A binder for this site on the DUF6922 domain-containing protein from Chloroflexota faces a problem of mixed chemistry. Helices expose tryptophan, phenylalanine and leucine side chains among charged residues and polar loops, and a partner has to cover the greasy surface without stranding polar groups away from water. All structures and outcomes here are computed predictions, with no experimental measurement behind them.

Target sequence: MAARNRSSHTSIPLAPNGLPASSDWLFPEYDFEKMTPKKHYSTIIERILERGRWDEINWLFDHYGEKQVKQWVRQHGFQGLSRRSFALWKLVLGIKRYRRPWWAKIDNAWPY

Starting nanobody: EVQLVESGGGLVQPGGSLRLSCAASGRTFGLLLVGWFRQAPGKGRELVASIMVGRSITYYPDSVEGRFTISRDNAKRMVYLQMNSLRAEDTAVYYCAAIALDEYNPFFDYWGQGTQVTVSS

Predicted structure:
Amino acid sequence: MAARNRSSHTSIPLAPNGLPASSDWLFPEYDFEKMTPKKHYSTIIERILERGRWDEINWLFDHYGEKQVKQWVRQHGFQGLSRRSFALWKLVLGIKRYRRPWWAKIDNAWPY
Amino acid sequence: EVQLVESGGGLVQPGGSLRLSCAASGRTFGLLLVGWFRQAPGKGRELVASIMVGRSITYYPDSVEGRFTISRDNAKRMVYLQMNSLRAEDTAVYYCAAIALDEYNPFFDYWGQGTQVTVSS
């Protein structure tokens, strides 16, 4: 039985591109091997918060830091996350105020 | 499944301090979001602190910020609420509650039985 150091920061296996090796399936529209955490940070934050495994989520917080992830959720979470995921991450990150587009505040008479 | 047991409630004078404890079992401790809620008679439950246990990310509403501190002890599988500068309006039943983060359910489905805090001169 192998003992594993599982502090709050995980040692998830990484692909050569620097992303968790397990996360390829989250990015079907991309050539995964050409993605980088720097260039694709917004999509990576979005997909891992929405559908990531817990070890991928831990990597996300380790790599980008709580402040950057919280700011991403404040700026983009309303539009970028499902209602369930947005509710969860607002609570986890203590987000009281967040960006909403003006059209999201209007109950217009537009049909279905 | 998560089991939660609160302790540490009691009677305390205004300006005093009290520390509540929440023992958590039944699931990986570091995958919990633990919250303390309070409910005064005739009122709804109010979140007063939360902690994402695995990363020690905390949240407080304005009504208690600066007076209440949530913390954890991984070895003992405990979450604590330190309450300082207590006031009469802090009188309530305090509940420990949790979300299991690997369930991706934004509802606190796991609750302790509550512990009474009474602030009275």

Numbering is sequential along each chain, with no antibody scheme. Residues belong to the binder unless marked as the target's. Each mutant is made from, and compared with, the current lead, initially the starting nanobody, whose three binding loops (CDR1, CDR2 and CDR3) all meet the target.

## Mutant 1

Arg55 to His with Glu103 to Ser is expected to hurt binding. Arg55 in CDR2 lies against target Phe61 and forms a salt bridge with target Asp62, while Glu103 in CDR3 has no stable partner. The mutant cannot be placed reliably, but a shorter, mostly neutral histidine would probably lose the bridge.

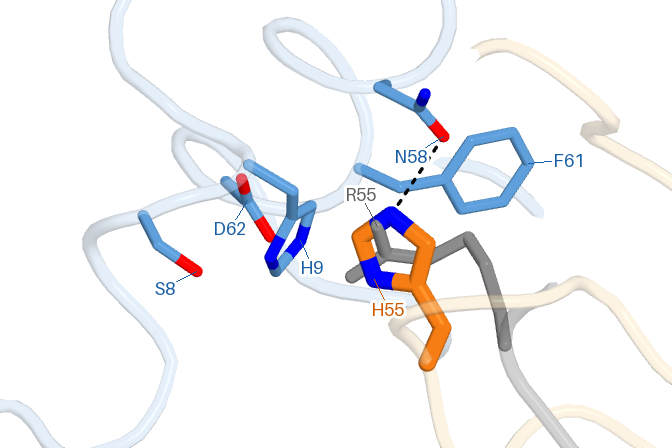
Arg55 to His near target Asn58, Phe61 and Asp62, with the old side chain gray, the new one orange and target residues blue. Only one of the repeated predictions is pictured each time, with dashes for its possible hydrogen bonds; the discussion ignores those that don't recur across predictions.

## Mutant 2

Pairing Gly30 to Asp with Ile99 to Pro is expected to hurt. Gly30 in CDR1 only grazes target Trp54, as Ile99 in CDR3 does target Leu88 and Leu91. No dependable complex emerges. Proline restricts the backbone and may distort CDR3.

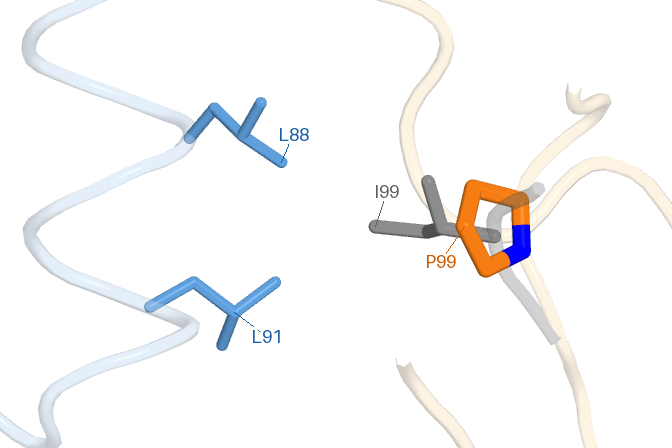
Ile99 to Pro, overlaid on the earlier pose beside target Leu88 and Leu91.

## Mutant 3

Ile57 to Tyr and Tyr59 to His, both in CDR2, are expected to hurt badly. Ile57 rests against target Phe61 and Glu66, and Tyr59 against target Gly94 and Lys96. The new arrangement is uncertain, though an aromatic ring may not fit where isoleucine does.

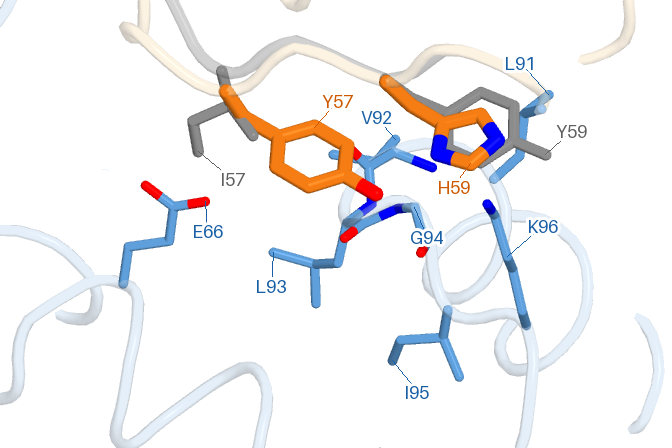
Ile57 to Tyr and Tyr59 to His, overlaid on the earlier pose near target Glu66, Gly94 and Lys96.

## Mutant 4

With Ile57 to Ser and Glu103 to Gln, the expected harm is large, and the binder's position is unresolved. Of the two original residues, only Ile57 holds steady contacts, so small, polar serine plausibly leaves target Phe61 poorly covered.

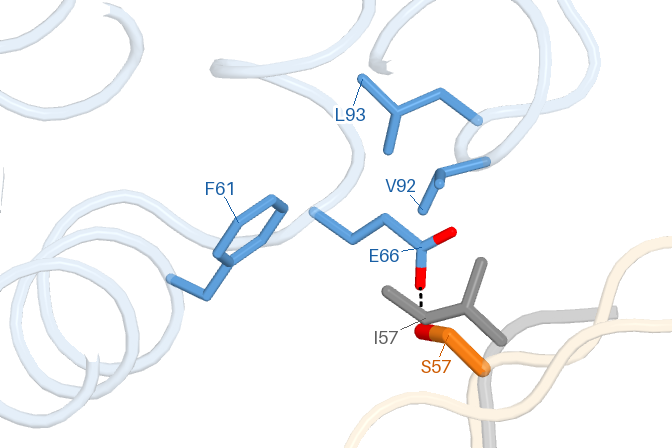
Ile57 to Ser among target Phe61, Glu66 and Leu93.

## Mutant 5

Combining Ile57 to Tyr with Leu101 to Gln is expected to hurt severely. Leu101 in CDR3 covers target Trp54, a job for which a polar amide seems less suited, although the new contacts cannot be trusted. The repeated losses suggest that position 57 needs isoleucine's shape, but each involves a second mutation.

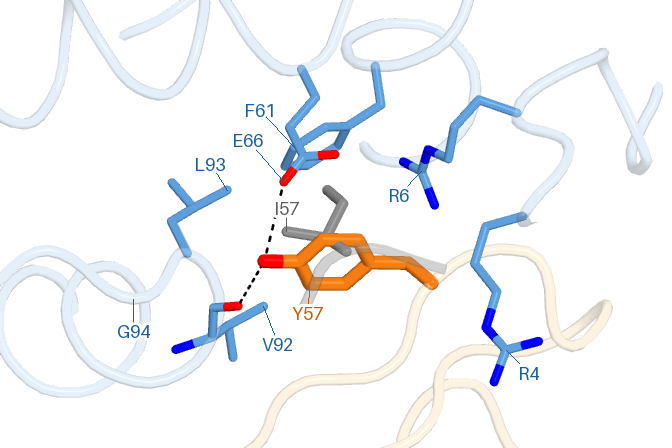
Ile57 to Tyr near target Phe61, Glu66 and Val92.

## Mutant 6

Leu31 to Met plus Pro106 to His is expected to hurt. Leu31 in CDR1 meets target Trp54, and Pro106 in CDR3 nestles against target Arg84, Ala87 and Leu88. No clear binding geometry results, perhaps because histidine lacks proline's compactness and rigidity.

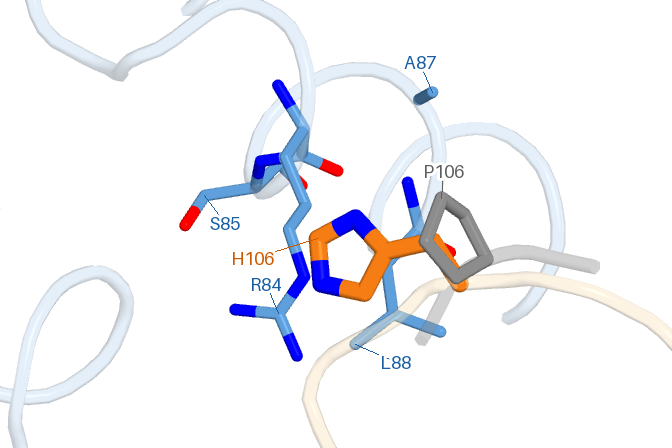
Pro106 to His, overlaid on the earlier pose by target Arg84, Ala87 and Leu88.

## Mutant 7

Leu31 to Tyr with Met52 to His is expected to make little difference, so the lead stands. Tyr31 keeps the contact with target Trp54. In CDR2, Met52 touches target Trp54 and Val92, whereas histidine keeps only the latter.

The binder also shifts. Arg55 and Ile57 leave target Phe61, and the bridge to target Asp62 breaks. Framework Phe37 now meets target Trp110 and Tyr112, and Arg45 gains a backbone hydrogen bond to that tyrosine. Gains may offset losses: similar outcomes can conceal different interfaces.

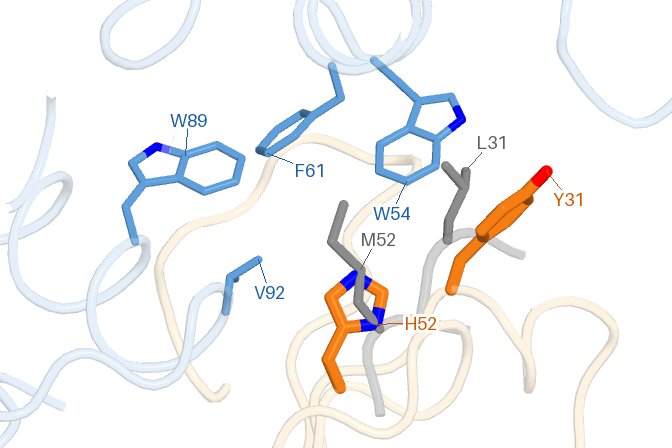
Leu31 to Tyr and Met52 to His with target Trp54, Phe61, Trp89 and Val92.

## Mutant 8

Together, Pro106 to Ile and Phe108 to Leu are expected to hurt greatly. The original CDR3 pair lines the target helix from Arg84 to Leu91, with Phe108 on that last residue. The mutant finds no convincing placement despite staying hydrophobic, which suggests that shape matters here.

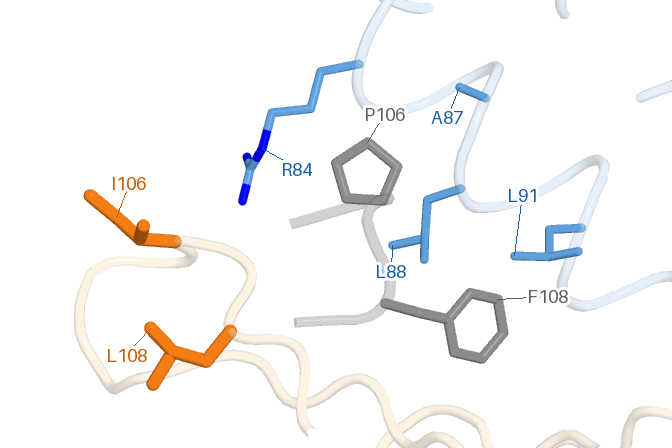
Pro106 to Ile and Phe108 to Leu, overlaid on the earlier pose along target Ala87, Leu88 and Leu91.

## Mutant 9

Leu33 to Gln and Leu101 to Pro are expected to do serious harm. Leu33 in CDR1 covers target Leu91 and Val92, and Leu101 covers target Trp54. Without a trustworthy model, a buried amide and a kinked CDR3 remain possible explanations.

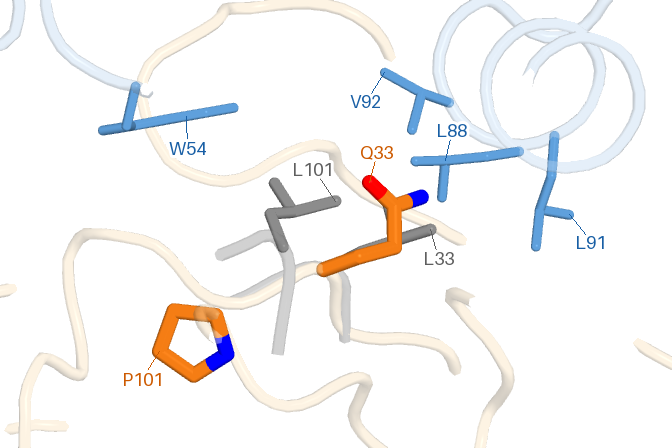
Leu33 to Gln and Leu101 to Pro, overlaid on the earlier pose near target Trp54, Leu91 and Val92.

## Mutant 10

Tyr104 to Arg with Asn105 to Ser is expected to help, and this mutant becomes the current lead. Tyr104 in CDR3 leans on target Leu88. Arginine instead lies along target Arg51 and hydrogen-bonds to the backbone of target Leu49, Glu50 and Gly52, whose carbonyls are natural partners for its guanidinium group. Ser105 turns a glancing contact with target Arg84 into a hydrogen bond. Either mutation, or both, could supply the gain.

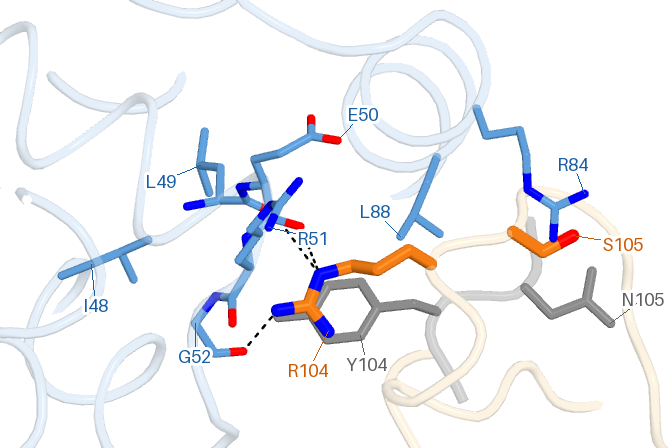
Tyr104 to Arg and Asn105 to Ser with target Leu49, Glu50, Arg51, Gly52 and Arg84.

## Mutant 11

Changing Met52 to Tyr and Arg104 to Met is expected to hurt. In the current lead, Met52 sits among target Phe61, Trp89 and Val92, whereas tyrosine meets target Trp54 and Val92. Met104 touches target Ile57, but its side chain cannot donate arginine's hydrogen bonds, a likely cost. Elsewhere, binder Ile57 leaves target Phe61, and Tyr60 gains a backbone hydrogen bond to target Lys96.

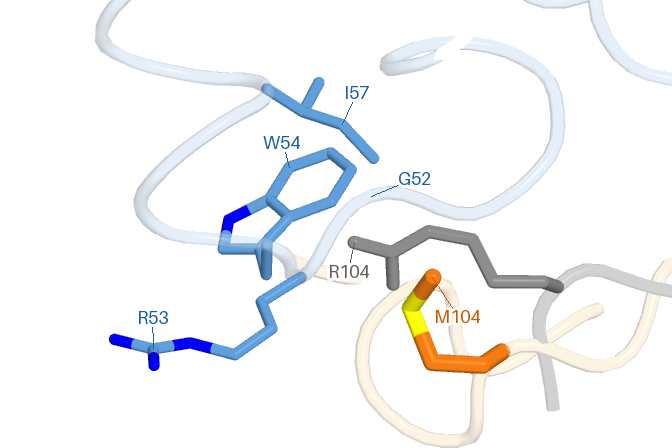
Arg104 to Met near target Gly52, Trp54 and Ile57, with the old binder overlaid on the new pose.

## Mutant 12

Leu32 to Ile, Arg55 to Phe and Ile99 to Trp are expected to hurt sharply. Leu32 in CDR1 nests among target Trp54, Leu88, Trp89 and Val92, and Ile99 adjoins target Leu88. Arg55 bonds to target Asp62 and the backbone of target Asn58, which phenylalanine's ring cannot do. Altered branching and added bulk may also crowd the hydrophobic patch, though the mutant's placement is unreliable.

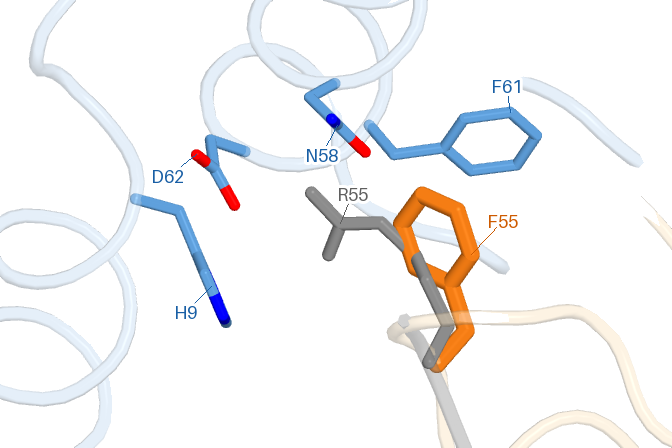
Arg55 to Phe, overlaid on the earlier pose by target Asn58, Phe61 and Asp62.

## Mutant 13

For Arg55 to Lys, Arg104 to Ser and Phe108 to Arg, the expected harm is severe, and the complex is poorly defined. Lysine keeps the charge facing target Asp62 but has less hydrogen-bonding capacity. Serine probably cannot reach the backbone around target Gly52, and Arg108 would put a charge against hydrophobic target Leu91.

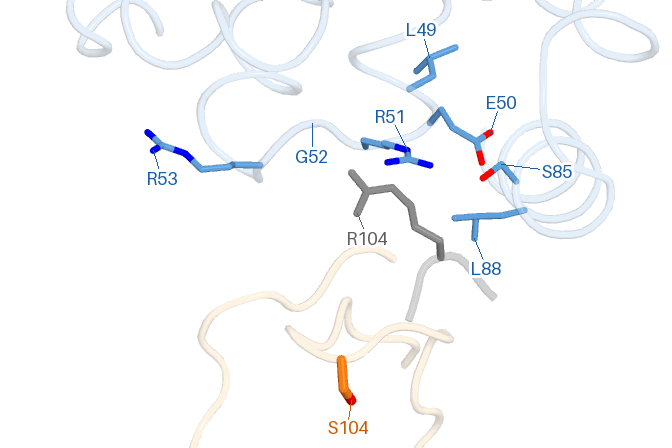
Arg104 to Ser, overlaid on the earlier pose near target Leu49, Glu50, Arg51 and Gly52.

## Mutant 14

Pro106 to Lys alongside Phe108 to Val is expected to hurt badly. The original rings cover target Ala87 and Leu91, respectively, and their replacements yield no credible complex. Lysine may be repelled by target Arg84, and valine may be too short.

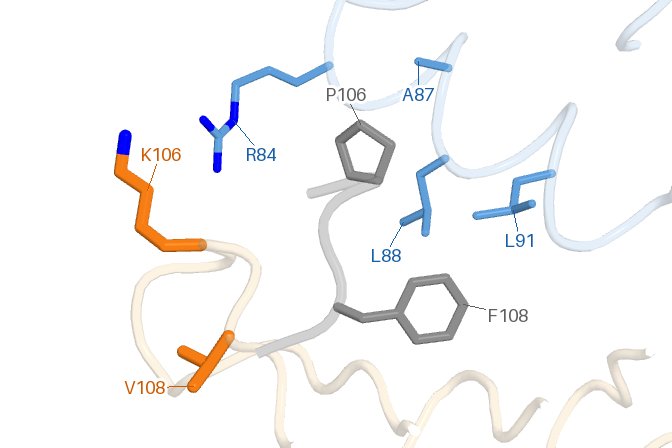
Pro106 to Lys and Phe108 to Val, overlaid on the earlier pose beside target Arg84, Ala87 and Leu91.

## Mutant 15

Phe29 to Asp and Tyr59 to Val are expected to help, and both pass into the current lead. Position 29 in CDR1 has no lasting target contact before or after. Val59 keeps tyrosine's contact with target Gly94 but gives up target Lys96. These contacts do not explain the gain.

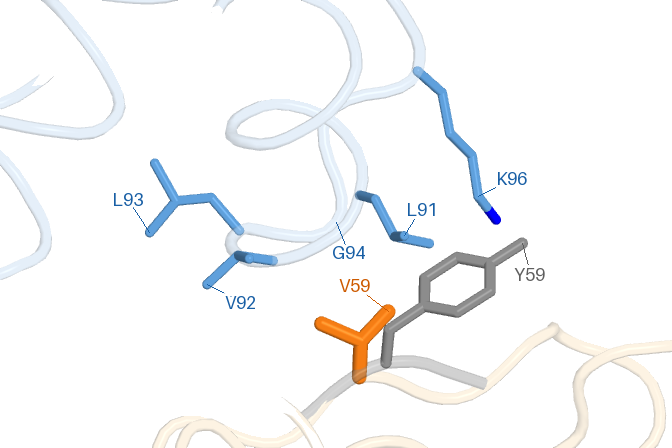
Tyr59 to Val near target Gly94 and Lys96.

## Mutant 16

The combination of Gly30 to Asp, Glu103 to Ser and Asp109 to Glu is expected to help, giving a new lead. Asp30 gains a faint contact with target Trp54, position 103 still skims target Arg84, and position 109 in CDR3 remains without a steady partner, so the cause is unclear. Ser103 and Asp30 also appear in mutants 1 and 2, hinting that His55 and Pro99 are the liabilities there, although the background differs.

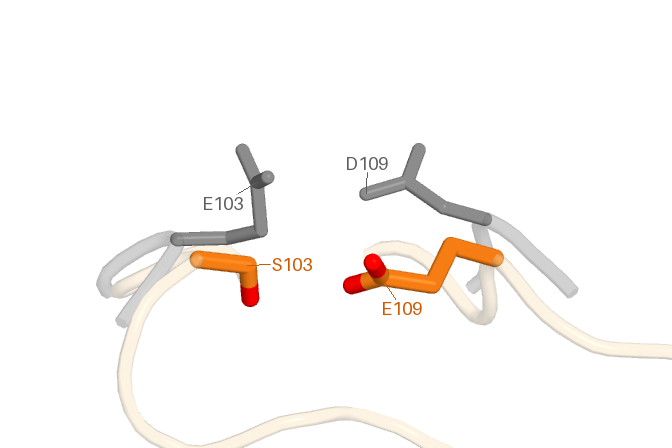
Glu103 to Ser and Asp109 to Glu, with no target residue near enough to draw.

## Mutant 17

Leu32 to Gly with Ser103 to Gly is expected to hurt greatly. Leu32's contacts with target Trp54, Leu88, Trp89 and Val92, and Ser103's light touch on target Arg84, give way to backbone hydrogen bonds from both glycines to target Trp54.

The binder shifts: Leu33 moves from target Leu91 to target Trp54, while Leu47 and Val59 take over target Leu91. Leu31 loses its backbone hydrogen bond to target Trp54, and Met52 leaves target Trp89. The new bonds apparently cannot replace a well-buried leucine.

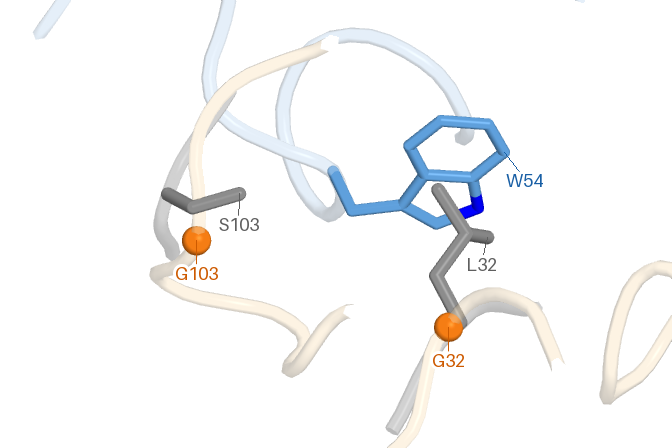
Leu32 to Gly and Ser103 to Gly beside target Trp54, with the old binder overlaid on the new pose.

## The resulting design

Mutant 16 is the best design overall, and is predicted to be a far better binder than the start. It carries Phe29 to Asp, Gly30 to Asp, Tyr59 to Val, Glu103 to Ser, Tyr104 to Arg, Asn105 to Ser and Asp109 to Glu.

Final sequence: EVQLVESGGGLVQPGGSLRLSCAASGRTDDLLLVGWFRQAPGKGRELVASIMVGRSITVYPDSVEGRFTISRDNAKRMVYLQMNSLRAEDTAVYYCAAIALDSRSPFFEYWGQGTQVTVSS

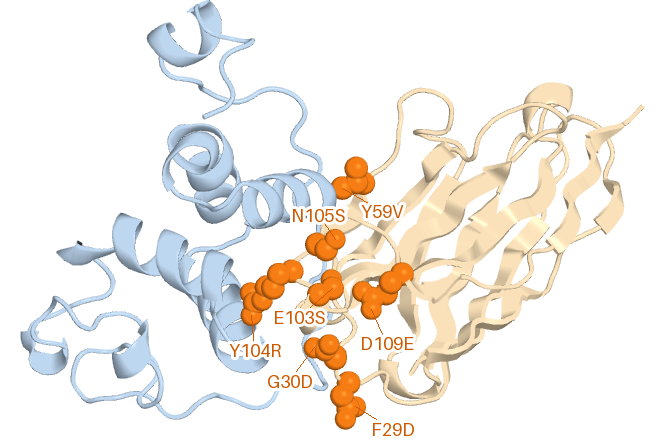
The final complex, with the target pale blue, the binder pale orange and side chains that differ from the start as orange spheres.

## What this target wants

The predictions favor a closely fitted hydrophobic center, although no mutation is tested alone. In the confidently modelled final interface, Leu32 and Met52 share target Trp54, Trp89 and Val92, Leu33 and Phe108 cover target Leu91, and Leu101 flanks target Trp54, which also bonds to Leu31's backbone. Binder Ile57, Ile99 and Pro106 fit against target Phe61, Leu88 and Ala87, respectively.

At the edges, they favor long hydrogen-bond donors: Arg55 for target Asn58 and Asp62, and Arg104 for the backbone of target Gly52. Valine suffices at 59, and peripheral positions 29, 30, 103, 105 and 109 accept acidic or small polar residues. The predictions argue against replacing either arginine, introducing proline at 99 or 101, reshaping Leu32, Ile57, Pro106 or Phe108, and trading the central leucines for polar residues or glycine.